User: A phenylalanine sits on a strand of my target, large ribosomal subunit protein bL27c, at the site facing a helical minibinder.

Target: MAHKKGSGSTKNGRDSRSKRLGIKKYGGQTVKSGNIIIRQRGMKFKAGLNTKSGKDDTLFATANGIVFFKKRKNKPTTVDIILS

Starting binder: DAEIRRRVASYGRHLADLVGGGHDFLLRDPEARRLIRRAARVLARLRRKVKKMGSEAEIEEIRRDLREMRDLLVRLYMRLGEKEEEEEAEEENQ

This is the structural model for those sequences.
């Protein structure tokens, strides 16, 4: 006899693309200096205004503010922080 | 003081990057163009006021203008994101 029981699945609304890219802060979120915004392997996202990249290509905030992603034609998406 | 000058410089850099950074559809969008013109006026006013600030009343005027500039930049970034999402959805339907 098989006693396998199917488990119910619940969609939790999490964006799998964001998880795969290691995004820790989404556009419009508030950050403080030192907060990690993105963990990544390689520079899929580029550090922009008020962000810096670390040794492992992690992007982190260098100031308090609001995170925004700025897509550019034929260029990597840039992560900017508007000071608040 | 130093914090005010830092904010003015940072907001100026954001506006310059949005205008000059290859976001052609932003420049064609009438709402974005209106926001850009208003942001440019507020920034020019900020730069003039910062040169002459001395009283607490003048500093408070600068702080109000800084909040307006920040809010305009937020609206521009949001508008840019909306247009990018619209463009991506259109490409998927091809």
């Amino acid at each position: 006899m098989a006693h396998k029981k199917g488990s119910g699945s619940t969609k939790n609304g999490r964006d799998s693309r964001s998880k795969r890219l290691g995004i820790k802060k989404y556009g419009g979120q508030t950050v403080k200096s030192g907060n990690i915004i993105i963990r990544q392997r390689g520079m899929k996202f580029k550090a922009g205004l008020n962000t810096k990249s670390g040794k492992d290509d992690t992007l982190f905030a260098t100031a308090n503010g609001i995170v925004f992603f700025k897509k550019r034609k034929n260029k990597p998406t840039t992560v900017d922080i508007i000071l608040s | 003081d130093a914090e005010i000058r830092r904010r003015v410089a940072s907001y100026g850099r954001h506006l310059a990057d949005l205008v000059g950074g290859g976001h052609d559809f932003l420049l064609r969008d009438p709402e974005a163009r209106r926001l850009i013109r208003r942001a440019a006026r507020v920034l020019a006013r900020l730069r003039r006021k910062v040169k002459k600030m001395g009283s607490e009343a003048e500093i408070e005027e600068i702080r109000r203008d800084l909040r307006e500039m920040r809010d305009l930049l937020v609206r521009l970034y949001m508008r840019l994101g909306e247009k990018e999402e619209e463009e991506e959805a259109e490409e998927e339907n091809q």

What is the evidence on mutating this binder?

Model: Every structure and binding outcome here is computed, not measured. Each step mutates the current lead, initially your starting binder, and is compared with it.

User: Is the H14Q, L73Y variant worth synthesizing for tighter binding?

Model: No, it is predicted to bind far worse, with no reliable pose. In helix 1, H14 packs against target L49 and I82 and hydrogen-bonds to the I81 backbone; in helix 4, L73 grazes target I82. Either mutation could be responsible.

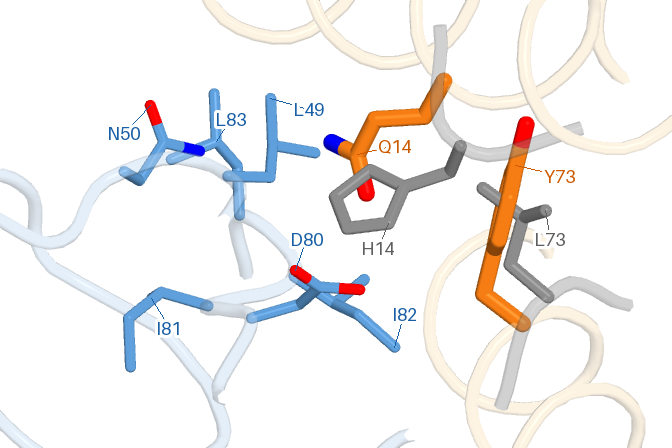
H14Q and L73Y near target L49, I81 and I82, with old side chains gray, new ones orange and target residues blue. Only one of the repeated predictions is pictured each time, with dashes for its possible hydrogen bonds; the discussion ignores those that don't recur across predictions.

User: Should R7Q with R70W bind worse than the current lead?

Model: Yes, far worse in the prediction, which finds no convincing complex. Binder R7 brushes target L83 and S84, and binder R70 rests against S84. Losing positive charge near the target's C-terminus may matter, as may tryptophan's bulk.

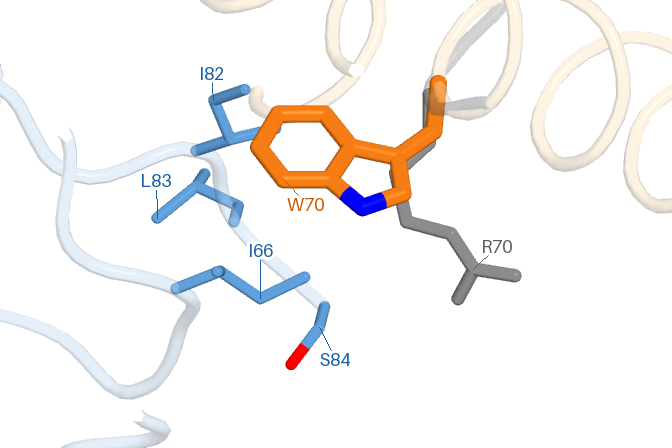
R70W overlaid on the earlier pose, beside target I82, L83 and S84.

User: Is R7N alone a gain-of-affinity mutation?

Model: No, predicted affinity falls sharply and the pose becomes uncertain. R7's light contact hardly explains this, though its length or charge may help position helix 1.

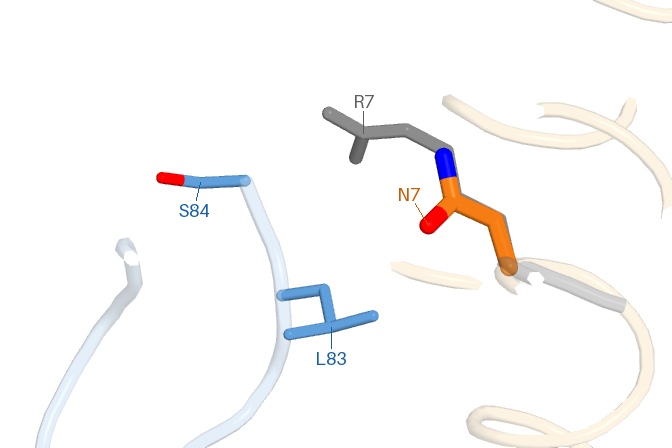
R7N overlaid on the earlier pose, near target L83 and S84.

User: What would you expect from H14I with M78F?

Model: Expect much weaker binding, with no dependable pose. Isoleucine cannot make H14's hydrogen bond, and a rigid ring replaces the flexible methionine lying against target F68. Their effects cannot be separated.

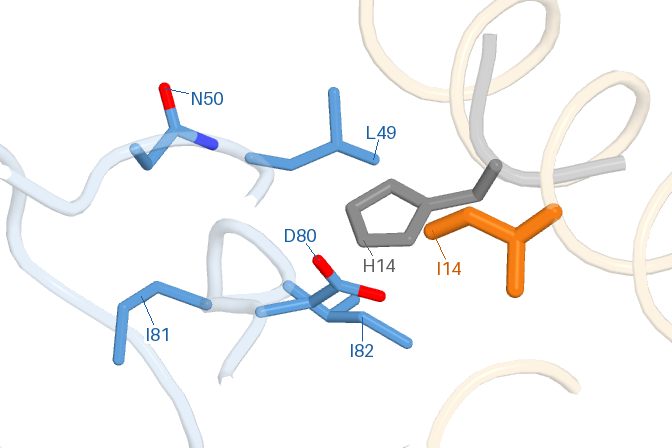
H14I near target L49, I81 and I82.

User: Would L73I tighten or loosen the grip?

Model: Loosen it greatly, by prediction; no clear pose emerges. Binder L73 only skims target I82, so contacts explain little. Branching near the backbone may suit this helix poorly.

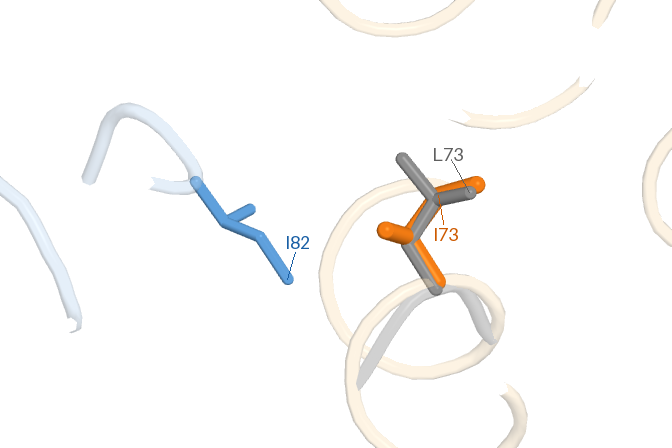
L73I overlaid on the earlier pose, beside target I82.

User: Is L18F worth making?

Model: Probably not; predicted binding looks unchanged. The helix 1 leucine grazes target K70, and phenylalanine packs against it more fully without evident benefit.

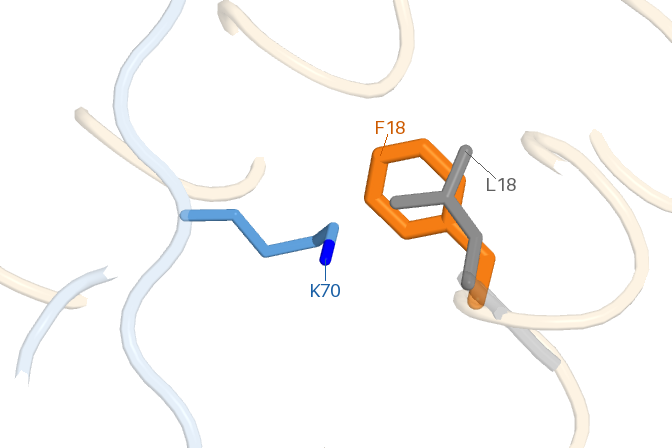
L18F beside target K70.

User: Should H14N with E84Q bind worse?

Model: No, it is predicted to bind better and becomes the current lead. N14 keeps target L49 but gives up I81 and I82. Q84, in helix 4, still packs on target K71 and adds a hydrogen bond to its backbone. Binder Y11 now reaches target I82, while binder D17 forms a salt bridge with target K70, despite nearing the like-charged D80. The smaller asparagine may let helix 1 settle differently, but neither mutation can be credited alone.

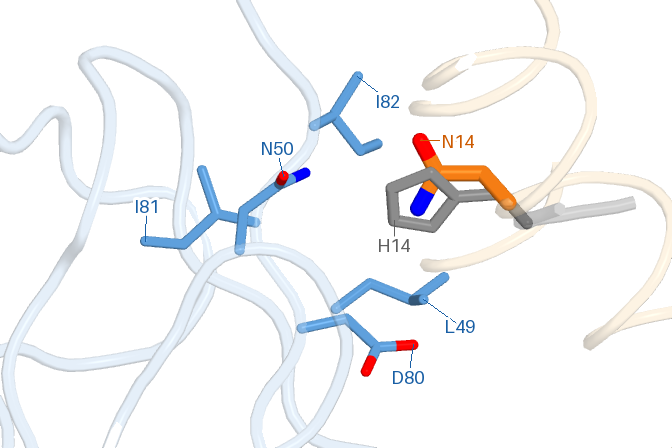
H14N near target L49, I81 and I82.

User: Does N14Q with H23F gain affinity?

Model: No, modelled affinity drops steeply. The longer Q14 adds contact with target I82 and a hydrogen bond to the L83 backbone, while F23, in a loop, keeps histidine's packing on target K70 and R72. However, the pose shifts: helix 4 moves onto target L83, and binder R7 and S10 lose their hydrogen bonds to target S84 and N50. New contacts apparently need not repay a disturbed fit.

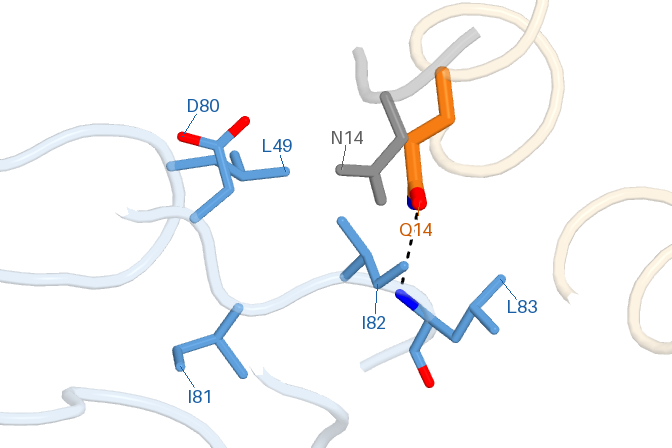
N14Q near target L49, I82 and L83.

User: What would you expect from R7D?

Model: Expect far weaker binding, without a credible pose. In the current lead, R7 hydrogen-bonds to the backbone of target S84. Aspartate is short and oppositely charged, so the target's terminal carboxylate may repel it.

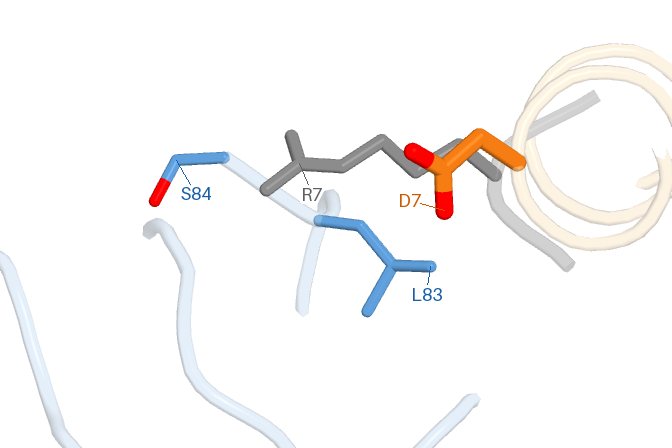
R7D near target L83 and S84.

User: Would L73V with Y77N tighten or loosen things?

Model: Loosen them severely, the prediction suggests, leaving no settled pose. Binder L73 now packs on target I82. Y77, also in helix 4, lies against target F68, K70, D80 and I82 and hydrogen-bonds to D80. Shrinking both plausibly hollows out the interface.

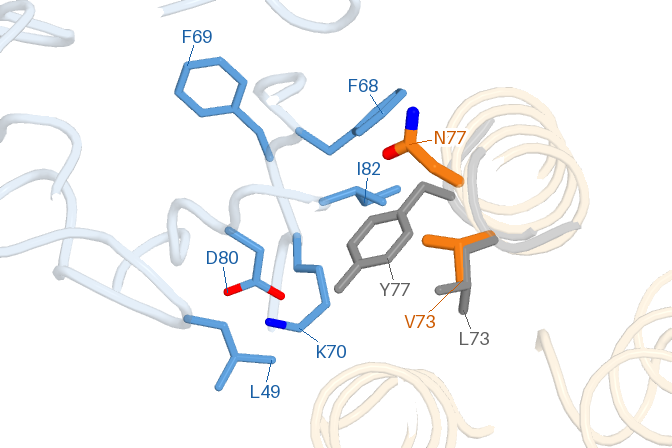
Y77N and L73V overlaid on the earlier pose, near target F68, K70, D80 and I82.

User: Is L73V with Y77F worth synthesizing?

Model: No, it is expected to bind far worse. V73 still meets target I82, and F77 keeps F68 and I82, but it loses K70 and D80, including the hydrogen bond. Binder Y11, N14 and H23 shed contacts too. The missing hydroxyl is a suspect, though valine may contribute.

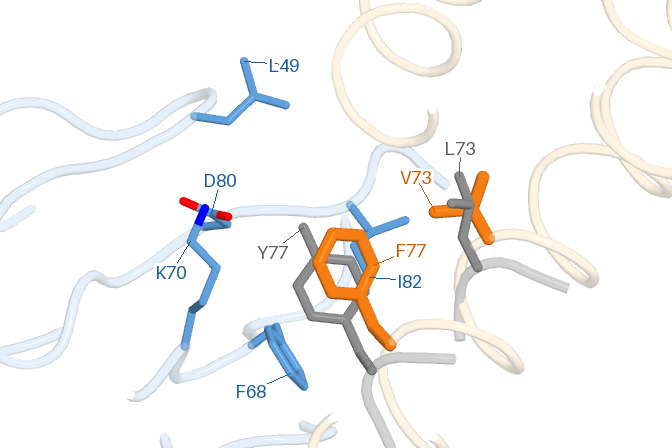
Y77F and L73V near target F68, K70, D80 and I82.

User: Should R7E with Y77R bind worse?

Model: Yes, far worse in the model, which cannot place the binder reliably. Glutamate reverses the charge beside target S84. Arginine could in principle pair with target D80, but it lacks tyrosine's aromatic ring and brings positive charge toward target K70.

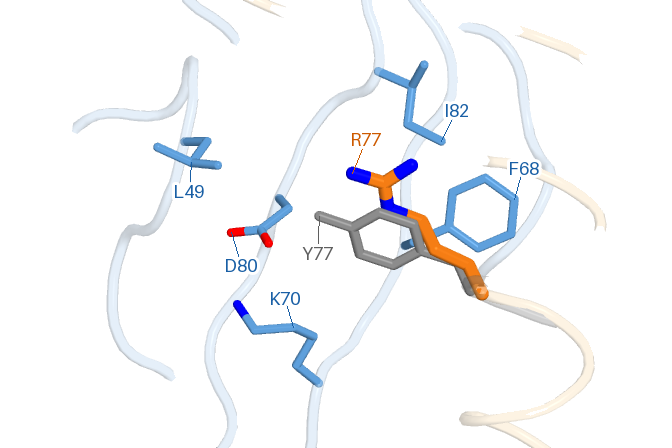
Y77R overlaid on the earlier pose, near target F68, K70 and D80.

User: Is H23Y a gain-of-affinity mutation?

Model: Yes, predicted affinity improves, and this becomes the current lead, retaining N14 and Q84. Histidine's packing on target K70 and R72 gives way to a hydrogen bond from Y23 to the K71 backbone. Tyrosine's longer reach and hydroxyl probably suit this exposed loop.

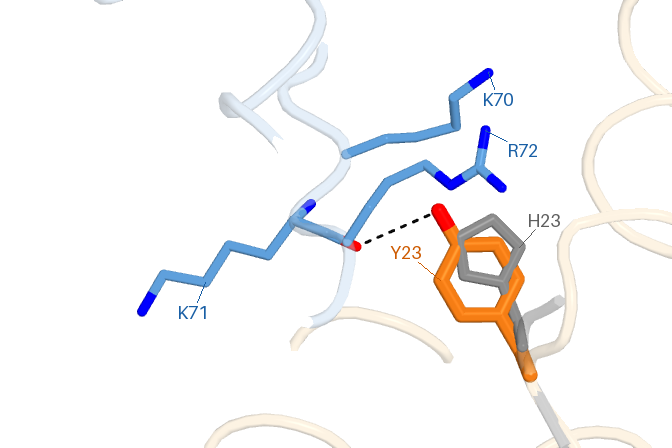
H23Y beside target K70, K71 and R72.

User: What would you expect from E90A?

Model: Expect roughly unchanged binding. Neither side chain at this late helix 4 position steadily touches the target. Binder E91 gains a salt bridge with target K73, to no apparent advantage.

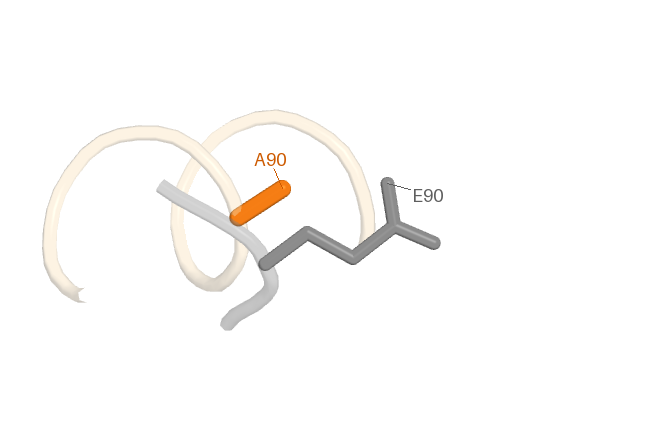
E90A, with no target residue close enough to draw.

User: Would E85A tighten or loosen the grip?

Model: Neither, according to the prediction. This helix 4 position makes no lasting contact before or after. Binder R7 loses its packing on target L83 without evident cost.

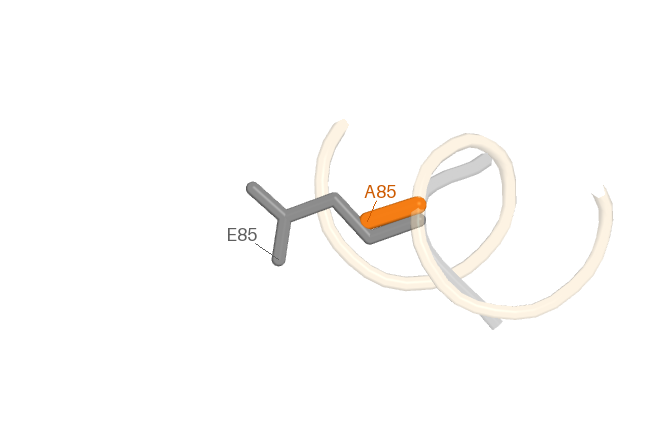
E85A, with no target residue within drawing range.

User: Is Y77F with L80F worth making?

Model: No, predicted binding is much weaker. Binder F80 packs on target K70, which leucine only brushed, but F77 again loses K70 and the D80 hydrogen bond. Binder R7 and N14 also slip off target L83 and L49. Both F77 variants fare badly, implicating the hydroxyl, although neither isolates it.

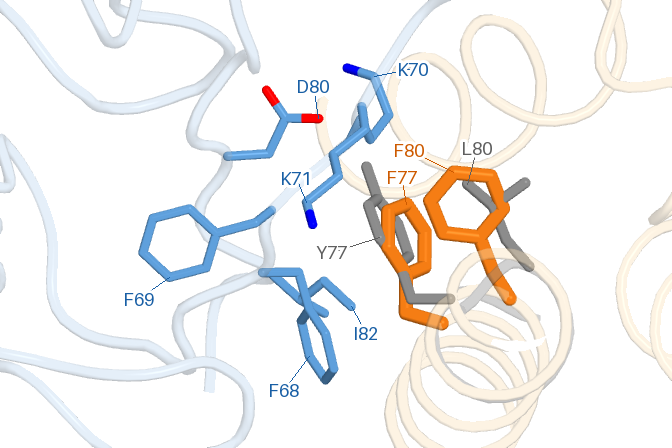
Y77F and L80F near target F68, K70, D80 and I82.

User: Should Y11H with L73A bind worse?

Model: Yes, far worse by prediction, with no trustworthy pose. Binder Y11 covers target I82 and L83 and hydrogen-bonds to the L83 backbone, which histidine may be too short to reach. Alanine also removes most of L73's surface against target I82.

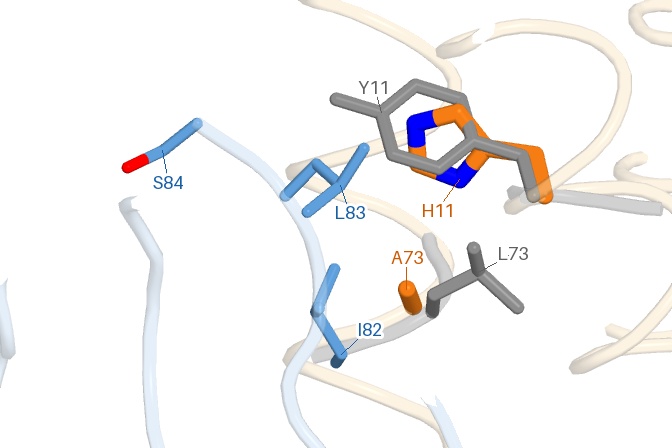
Y11H and L73A overlaid on the earlier pose, near target I82, L83 and S84.

User: Does E61A with G81E gain affinity?

Model: No, computed affinity is about the same. Neither helix 4 position holds a target contact, before or after. Binder R7 again leaves target L83 without apparent penalty.

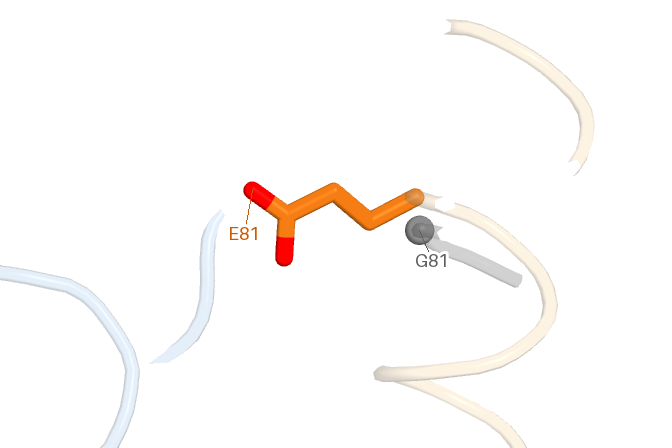
G81E, with no target residue near enough to show.

User: What would you expect from E92A?

Model: Expect roughly unchanged binding. Near the binder's C-terminus, neither glutamate nor alanine engages the target consistently.

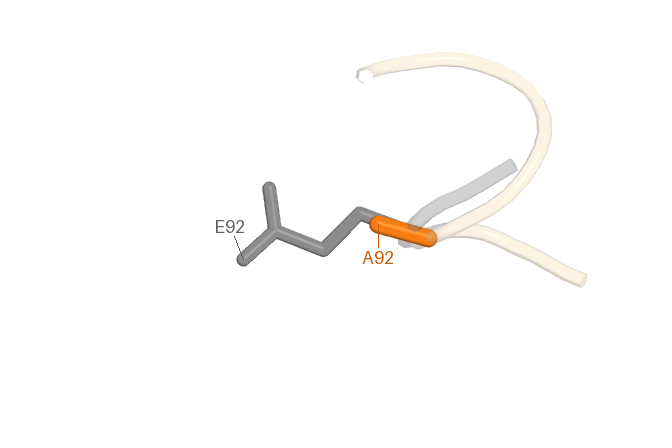
E92A, with no target residue in drawing range.

User: Which design is best overall, and what does this target want?

Model: The best carries H14N, H23Y and E84Q. It is predicted to bind far better than the start, with a confidently modelled interface.

Final binder: DAEIRRRVASYGRNLADLVGGGYDFLLRDPEARRLIRRAARVLARLRRKVKKMGSEAEIEEIRRDLREMRDLLVRLYMRLGEKQEEEEAEEENQ

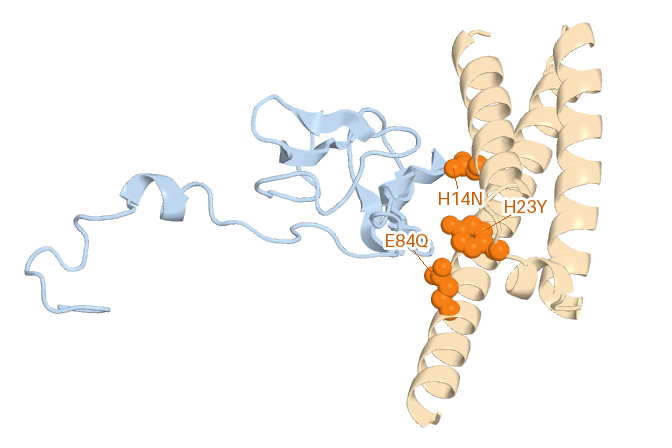
The final complex, with the target pale blue, the binder pale orange and side chains changed from the start as orange spheres.

The predictions favor covering the target's hydrophobic strand residues while hydrogen-bonding around them. Binder Y77 spans target F68 and I82 and bonds to D80, and binder Y11 covers I82 and L83 and bonds to the L83 backbone. Binder L73, V74 and M78 supply nonpolar packing alongside.

At the edges, they favor Y23 and Q84 bonding to the target's K71 backbone and a compact N14 against target L49, though N14 and Q84 are only assessed together. Binder S10 bonds to target N50, and the acidic D17 and E88 pair with target K70 and K71.

They disfavor replacing binder R7 or L73, where even single mutations disrupt the pose, and every variant lacking Y11 or Y77 fares badly, always alongside a second mutation. Extra bulk at binder position 18 and removing acidic side chains that make no target contact offer no predicted gain.